Mutating a helical minibinder against an isoprenoid pathway enzyme

A loop tyrosine, a few residues ahead of a pair of methionines, marked the site on the target, 2-C-methyl-D-erythritol 2,4-cyclodiphosphate synthase from Bacillota. All structures and binding effects described here came from computation, not experiment.

Target sequence: MRIGQGYDVHRLVEGRDLILGGVKIPYEKGLLGHSDADVLVHAVMDALLGAAALGDIGQHFPDTDPAYAGISSIELLRHVGRLLSEHSYIIENIDATVIAQRPKLLSYRPKMAENIAEALGISPGQVSVKATTEEGLGFTGTGEGISAQAITLLTEVENYCYDKEMMASPGCGGCCPGRGCVSKRGLREKGQESRKSTGKAEAPDLQTLARHD

Starting binder, 69 residues: FSELEFLLEYSRVNLAAGAEDLDELYVARHKLQLAAKKSGDERLVRQAERTMRRMERRKREVWAARRAQ

Predicted complex (target, then binder):
Amino acid sequence: MRIGQGYDVHRLVEGRDLILGGVKIPYEKGLLGHSDADVLVHAVMDALLGAAALGDIGQHFPDTDPAYAGISSIELLRHVGRLLSEHSYIIENIDATVIAQRPKLLSYRPKMAENIAEALGISPGQVSVKATTEEGLGFTGTGEGISAQAITLLTEVENYCYDKEMMASPGCGGCCPGRGCVSKRGLREKGQESRKSTGKAEAPDLQTLARHD
Amino acid sequence: FSELEFLLEYSRVNLAAGAEDLDELYVARHKLQLAAKKSGDERLVRQAERTMRRMERRKREVWAARRAQ
């Protein structure tokens, strides 16, 4: 398993739209940058690239390349998702925080998480978007900018264990090589009619996260 | 049964049943891609590519249904 971390910050200025997590938020200012300056999505992209040891957003989408001028950061995130897939990585989860004094973000957070999950082709339950203030302190607390942080966990596809009920293969004697069988997010109790072939209700909260092999 | 043949059959059955679990679609698609990458059987690799396109289409349908709620 691989962990990655991302951080990004953009200045709030007049005359720009405020885009966070692919959501246009009504506000008097927006974030300054070459793209749509979606600081939350940028932090997520850097976390994903970092976990894969593939560099950072600036290496993949240079500010000097006119092909990316004004592009939606969600579209860049789709590119990062494809890049991870090409390198045979599975995204386990993403935990992200937006640090902004204003505007209030509570009602927008579910849509931000959905936009990120959809762009990466993962389920909404794998993406957490949180928001906090800085208590009026510093450049975020004074409304000069917005920052974001993200953490992600990746698993190599080769090491991702089939669920014994979902994708049992002849070669898997109940766990993958290395005894690090990682069930799909600890399939605790989710009823799964759409997973009829697995039949695994709660089935195996196998403690797989504790093994990470 | 090779791992690729197994994954193709599993995916075909789940798609025919109207797969709705985004997590399952995501994991199965990536497993199929890796197995196809390792395979020297061009016929099975092309079949895997078609199946992955169907899985991506199905994911878009599932998302569209969720957003319509």
């Amino acid at each position: 398993m691989r962990i990655g971390q991302g951080y990004d910050v953009h200045r709030l200025v007049e005359g720009r739209d405020l885009i966070l997590g692919g959501v246009k938020i009504p506000y008097e200012k927006g974030l300054l940058g070459h793209s749509d300056a979606d600081v939350l999505v940028h932090a997520v992209m850097d976390a994903l690239l970092g976990a894969a040891a593939l560099g950072d957003i600036g290496q993949h989408f240079p500010d000097t390349d006119p092909a990316y001028a004004g592009i939606s950061s969600i579209e860049l995130l789709r590119h990062v998702g494809r890049l991870l897939s090409e390198h045979s990585y599975i995204i386990e989860n993403i935990d992200a925080t937006v640090i902004a004094q204003r505007p209030k973000l509570l009602s927008y957070r579910p849509k931000m998480a959905e936009n990120i999950a959809e762009a990466l082709g993962i389920s909404p339950g794998q993406v957490s978007v949180k928001a906090t203030t800085e208590e009026g302190l510093g450049f975020t607390g004074t409304g000069e900018g917005i920052s974001a942080q993200a953490i992600t966990l990746l698993t190599e596809v080769e090491n991702y264990c089939y669920d014994k009920e979902m994708m049992a293969s002849p070669g898997c004697g109940g766990c993958c090589p290395g005894r690090g069988c990682v069930s799909k997010r600890g399939l605790r109790e989710k009823g799964q009619e759409s997973r009829k072939s697995t039949g695994k209700a709660e089935a195996p909260d196998l403690q797989t996260l504790a093994r990470h092999d | 049964f090779s791992e690729l043949e197994f994954l193709l059959e599993y995916s075909r059955v789940n798609l025919a049943a109207g797969a709705e679990d985004l997590d399952e679609l995501y994991v199965a698609r990536h497993k199929l891609q890796l197995a196809a990458k390792k395979s020297g059987d061009e016929r099975l690799v092309r079949q895997a590519e078609r199946t992955m396109r169907r899985m991506e289409r199905r994911k878009r349908e599932v998302w569209a249904a969720r957003r319509a709620q």

The binder's second helix lay across the target's Ser85, Ile90, Val157 and Tyr160. Its first helix reached target Met166 and Met167, and its third met the target helix bearing Glu114 and Glu118. Each design was compared with the template, meaning the best design up to that point.

1. The design with A17W and K37R ranked far lower than the template. Binder Lys37 had hydrogen-bonded to the backbone of target Glu86, while Ala17 had no lasting contact. No reliable complex was predicted afterward, so neither the added bulk nor the altered charged group could be singled out.

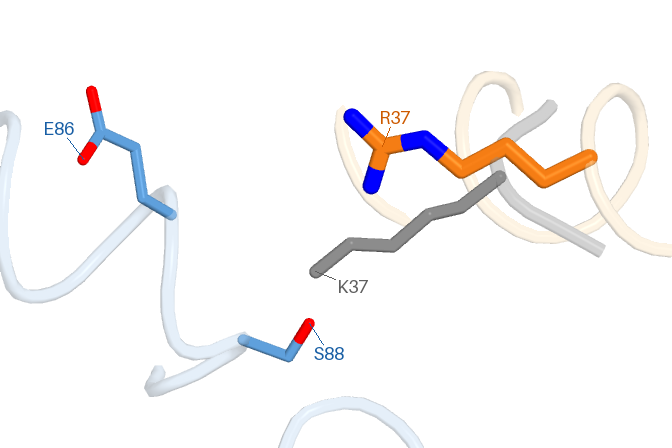
K37R laid onto the template's pose near target Glu86 and Ser88, with the old side chain gray, the new one orange and target residues blue. Each close-up shows one of several predicted models, with close polar atoms joined by dashes; the text counts only contacts that most of the models share.

2. Together, Q33Y and R67Q were predicted to be highly damaging. Binder Gln33 had hydrogen-bonded to target Ser85, and binder Arg67 had bonded to target Asn115 and formed a salt bridge with Glu118. Neutral glutamine cannot keep that bridge, a possible cause, but the design could not be placed with confidence.

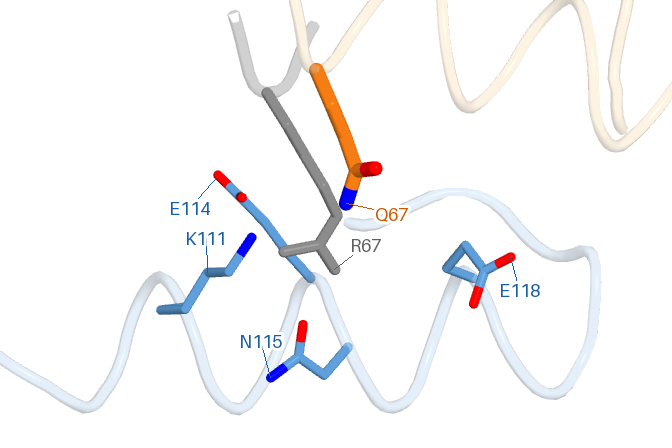
R67Q with target Lys111, Glu114, Asn115 and Glu118.

3. With L7M and K31W, the design came out behind in the prediction. Binder Lys31 had hydrogen-bonded to the backbone of target Val157 and Tyr160. Tryptophan offered only packing, against target Val157, Cys161, Tyr162 and Val182, the last also met by binder Met7. The binder shifted and its Tyr10 left the target methionines, so the new packing apparently did not repay the losses.

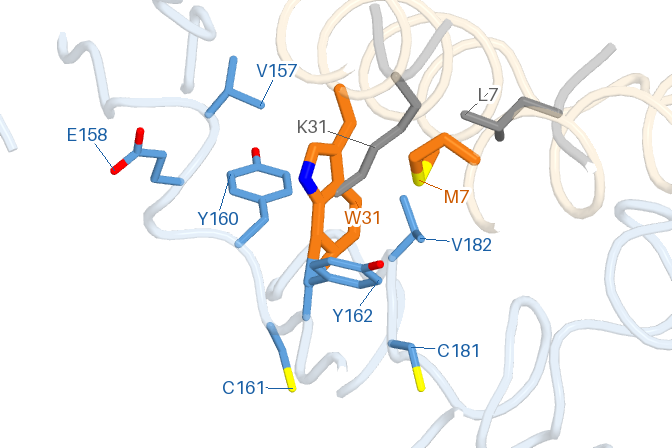
K31W and L7M near target Val157, Tyr160, Tyr162 and Val182.

4. Combining L7H with W63F ranked much lower. Binder Trp63 had covered target Glu114, Ala117, Glu118 and Pro124, whereas the smaller phenylalanine reached only Glu118 and Pro124, a plausible cost. Binder His7 found no steady partner, and the first helix traded its Tyr10 contacts for others with target Tyr162 and Glu165.

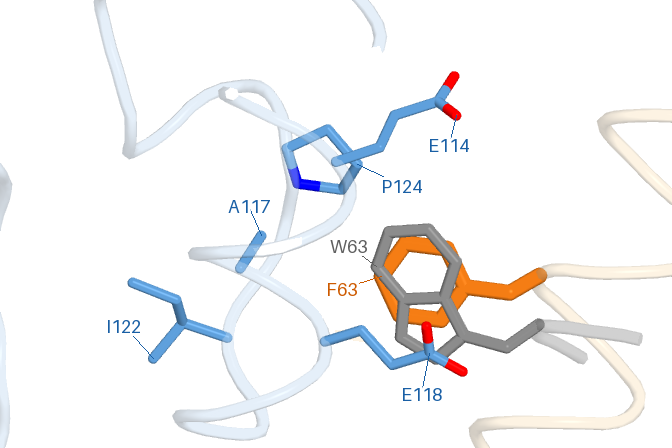
W63F against target Glu114, Ala117, Glu118 and Pro124.

5. The mutations E3K and R29I fell far behind in the prediction. Binder Glu3 had no regular partner, but Arg29 had given target Ser85 a hydrogen bond that an isoleucine side chain cannot make. Without a credible pose, the cause stayed open.

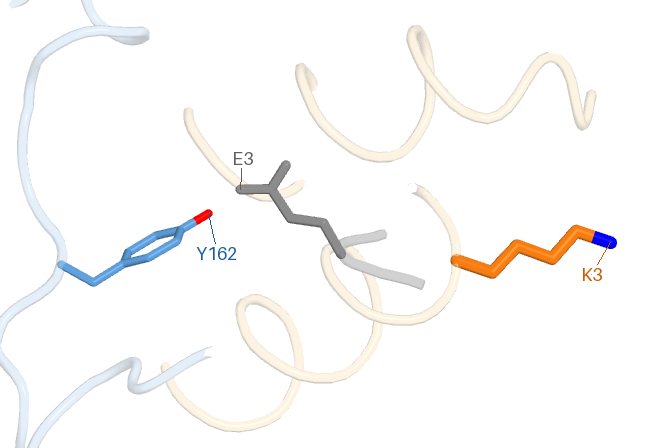
E3K overlaid on the template's pose, with target Tyr162.

6. The design with N14M and D23F ranked higher and became the template. Binder Asp23 had only grazed the target, whereas phenylalanine packed against target Gln126 and Tyr160. The pose shifted, bringing binder Val27 onto target Ile90 and loosening contact with the methionines. Since position 14 made no steady contact before or after, the new aromatic packing was the likelier benefit.

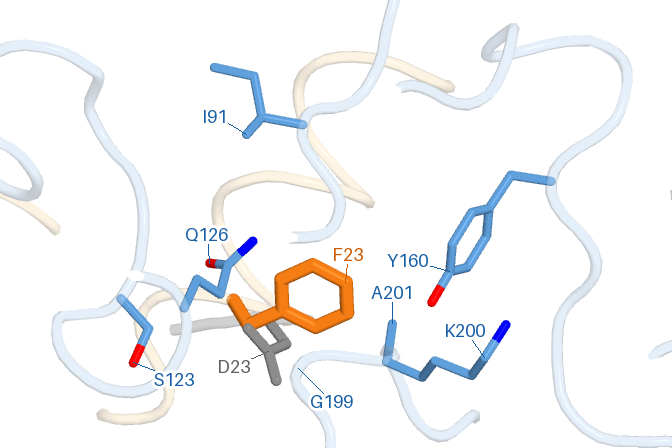
D23F near target Ser123, Gln126 and Tyr160.

7. Pairing L22Q with Y26L was predicted to be severely damaging. Binder Leu22 had rested on target Ser123, while binder Tyr26 had packed against target Ile90 and Ile122 and hydrogen-bonded to the Ile91 backbone. Leucine has neither ring nor hydroxyl, which may explain why no dependable pose emerged, although the two mutations were not separated.

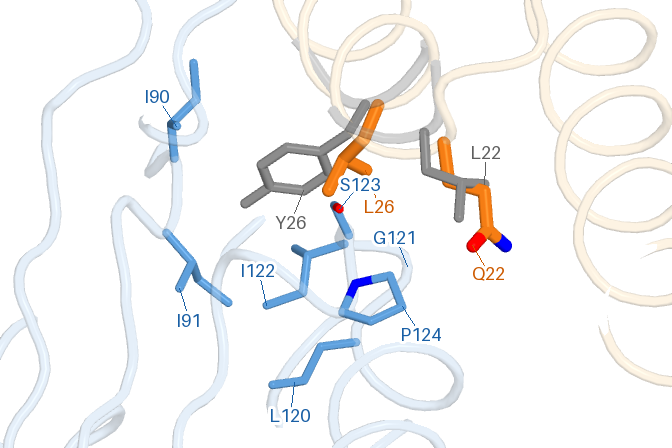
Y26L and L22Q on the template's pose, with target Ile90, Ile91, Ile122 and Ser123.

8. With Y10F and Y26V, the design ranked far lower. Binder Tyr10 had lain against target Pro204, and Tyr26 against the target strand at Ile90 and Ile91. The new complex was too uncertain to interpret, but a short valine probably could not replace the ring and its backbone hydrogen bond.

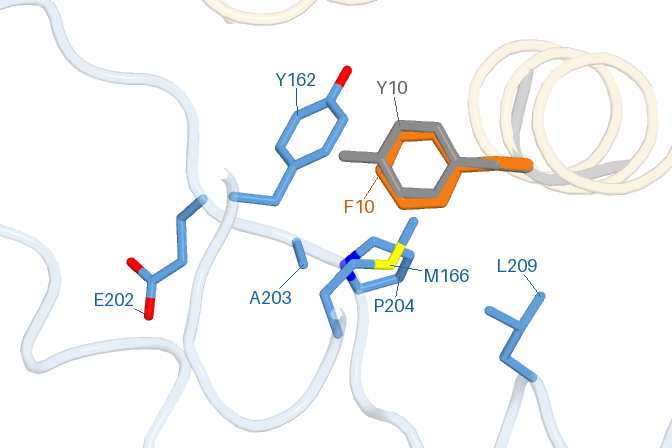
Y10F on the template's pose, near target Tyr162, Met166 and Pro204.

9. The prediction put W63I with R66H far behind. Binder Trp63 and Arg66 had both leaned on target Pro124, and the arginine had formed a salt bridge with target Glu114. No trustworthy pose remained, perhaps because a broad ring and a positive charge were removed together.

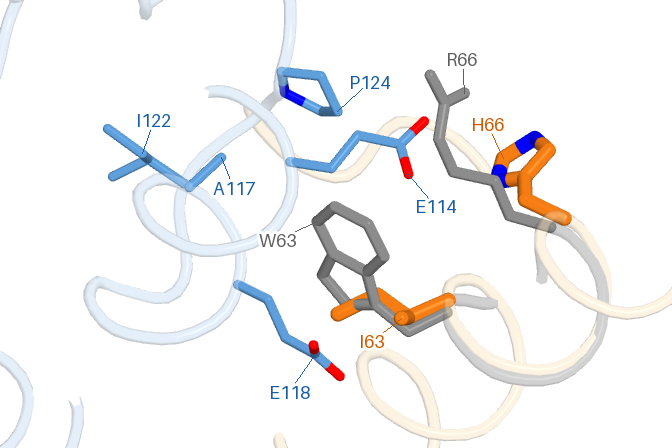
W63I and R66H on the template's pose, with target Glu114, Glu118 and Pro124.

10. Together, L7H and L34Y were predicted to be advantageous, and both entered the template. Binder Tyr34 kept leucine's packing against target Val157 and Glu158, reached Ser88 and hydrogen-bonded to Glu158. In the shifted pose, binder His7 met target Tyr162, where leucine had lacked a partner. Either could have helped, and the result suggested that W63F had been the liability in design 4.

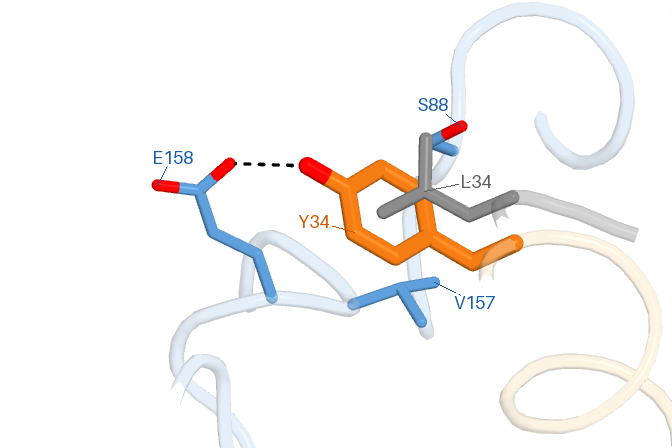
L34Y with target Ser88, Val157 and Glu158.

11. The design with V27W and W63R ranked much lower. Binder Val27 had fitted against target Ile90, Tyr160 and Tyr162, where tryptophan may have been too large. Arginine at binder position 63 offered charge to the target's glutamates but gave up the ring. No reliable pose was available to check either explanation.

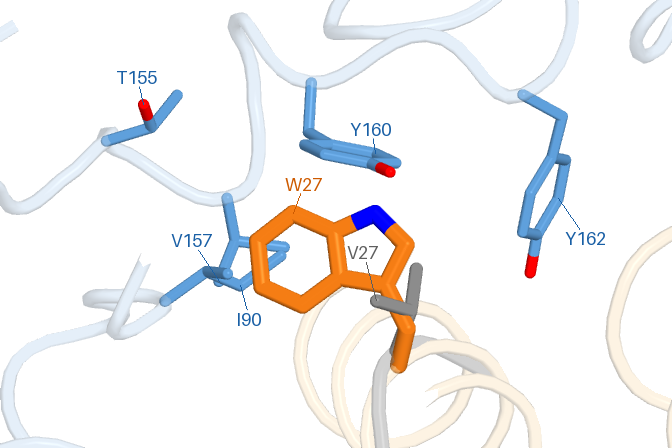
V27W on the template's pose, among target Ile90, Tyr160 and Tyr162.

12. Combining E24L with V27Y was predicted to be very damaging. Binder Leu24 gained packing against target Met166. Binder Tyr27 kept target Ile90 and Tyr160, lost Tyr162, and hydrogen-bonded to Glu92 and the Ile91 backbone. These contacts did not explain so large a drop, though the bigger ring may have forced the accompanying shift in pose.

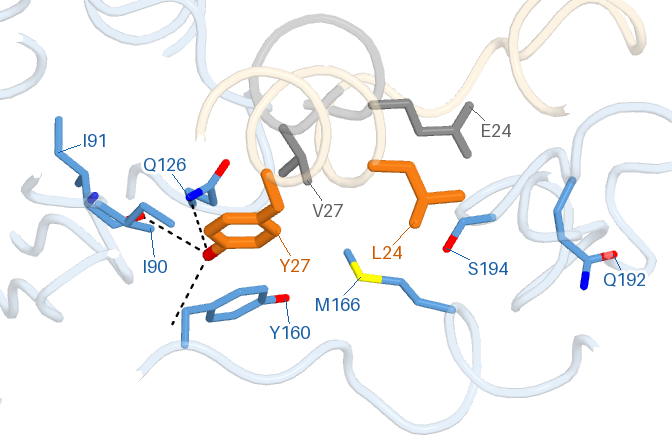
V27Y and E24L with target Ile90, Ile91, Tyr160 and Met166.

13. With H7F, E9K and K31F, the design came out far behind in the prediction. Binder Phe7 still met target Tyr162, and binder position 9 stayed unengaged. Binder Phe31 packed against target Val157 and Tyr160 but lacked lysine's backbone hydrogen bonds, and other packing on the target tyrosines fell away as the pose moved. As in design 3, a ring seemed a poor substitute for the amine.

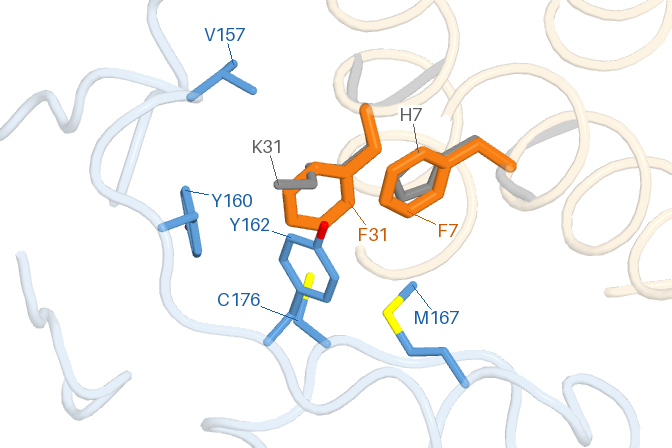
K31F and H7F near target Val157, Tyr160 and Tyr162, with the template laid onto the new pose.

14. The mutations F23P and W63F ranked far lower. Binder Pro23 touched target Ser123 instead of Gln126 and Tyr160, and proline may also have strained the helix. Target Glu114 lost both its packing with binder position 63 and its salt bridge with binder Arg66, so either mutation could have been responsible.

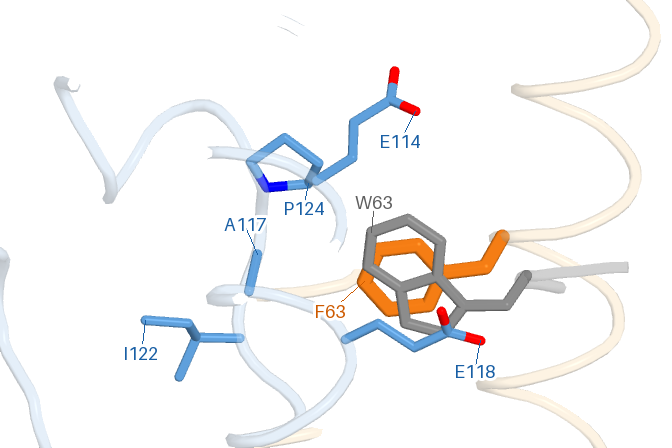
W63F beside target Glu114, Ala117, Glu118 and Pro124.

15. With V13R, H30N and Y34L, the design came out ahead in the prediction and became the template. Unlike valine, binder Arg13 reached target Met166 and Met167, packing on both and hydrogen-bonding to the Met166 backbone. Binder Phe1, Phe6 and Glu9 also settled against target Met167. Binder Asn30 kept histidine's bond to target Ser85 and packed against Ile90, although binder Arg29 and Gln33 lost their bonds to that serine. Restoring binder Leu34 gave up the hydrogen bond to target Glu158. Better coverage of the methionines plausibly outweighed these losses.

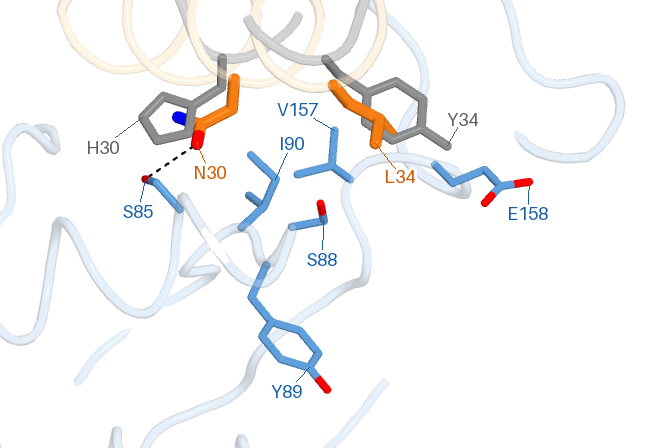
H30N and Y34L with target Ser85, Ile90, Val157 and Glu158.

16. Pairing Y10R with L22A was predicted to be highly damaging. Binder Arg10 hydrogen-bonded to target Tyr162 but lost tyrosine's contact with Met167, and binder Ala22 no longer held target Ser123. Binder Phe1 and Glu9 also left that methionine, and Arg13 lost its backbone bond. Restored bonds to target Ser85 apparently could not compensate.

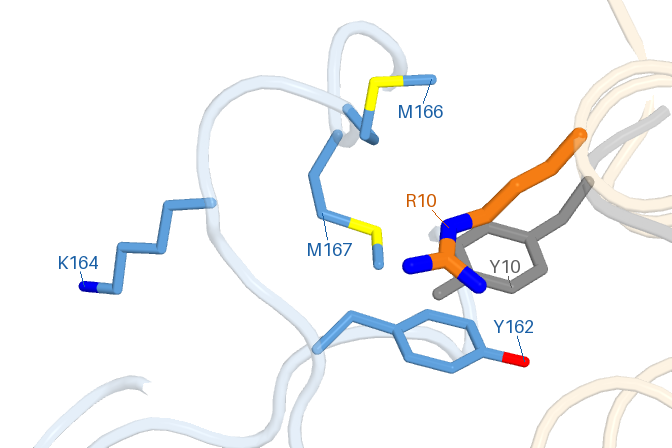
Y10R near target Tyr162, Lys164, Met166 and Met167.

17. The design with L22Y, K59L and R67K ranked far lower. Binder Leu22 had packed against target Ser123, binder Lys59 had brushed target Gly121, and binder Arg67 had paired with target Glu118. Lysine preserved the charge at position 67, yet no convincing complex was predicted, and the old contacts did not identify a cause.

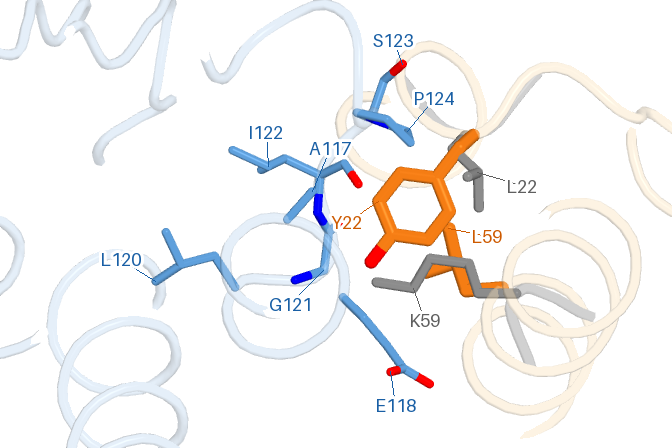
L22Y and K59L on the template's pose, near target Gly121, Ser123 and Pro124.

18. Together, Y10F and F23L were predicted to be tolerated, ranking about level with the template, which was kept. Binder Phe10 held target Tyr162 and Met166 but not Met167, which also lost binder Phe1 and Phe6. Binder Leu23 only skimmed target Gln126 and Tyr160. The thinner contacts did not explain the unchanged rank, but hydrophobic character may have sufficed at both positions.

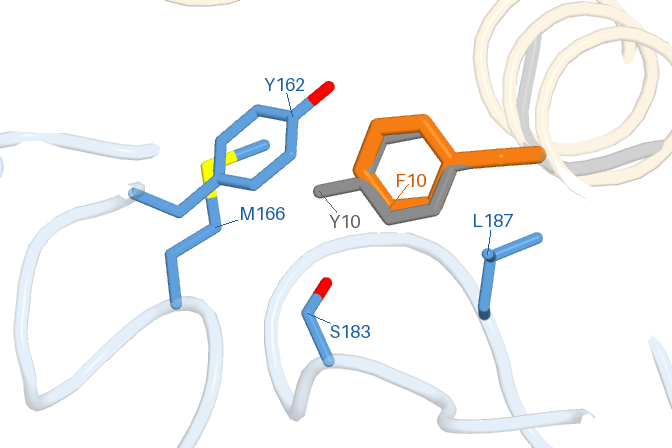
Y10F near target Tyr162 and Met166, with the template laid onto the new pose.

Design 15 was the best overall and ranked far higher than the start, with a confidently predicted interface. It carried L7H, V13R, N14M, D23F and H30N, position 34 having returned to leucine.

Final sequence: FSELEFHLEYSRRMLAAGAEDLFELYVARNKLQLAAKKSGDERLVRQAERTMRRMERRKREVWAARRAQ

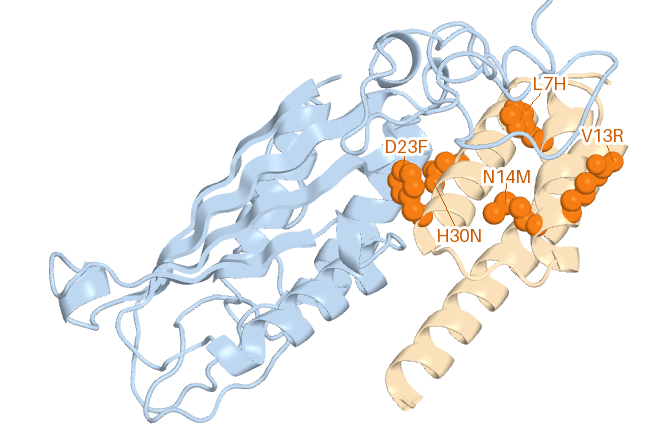
The final complex, with the target pale blue, the binder pale orange and side chains that differ from the start as orange spheres.

The predictions favored a central binder helix that combined packing with hydrogen bonds to the target's backbone: Tyr26 at target Ile90 and Ile91, and Lys31 at target Val157 and Tyr160. Around these, the higher-ranked binders had leucine at 22, a hydrophobic residue at 23, a compact valine at 27, a hydrogen-bonding partner for target Ser85 at 30, and leucine or tyrosine at 34.

On the flanks, they favored binder His7, an aromatic ring at 10 and a long Arg13 over target Tyr162, Met166 and Met167, together with binder Trp63 and its nearby arginines against target Glu114, Glu118 and Pro124. They disfavored designs that shrank binder position 26, put rings at 27 or 31, or replaced Trp63. Because mutations always came in groups, each of these preferences remained an inference.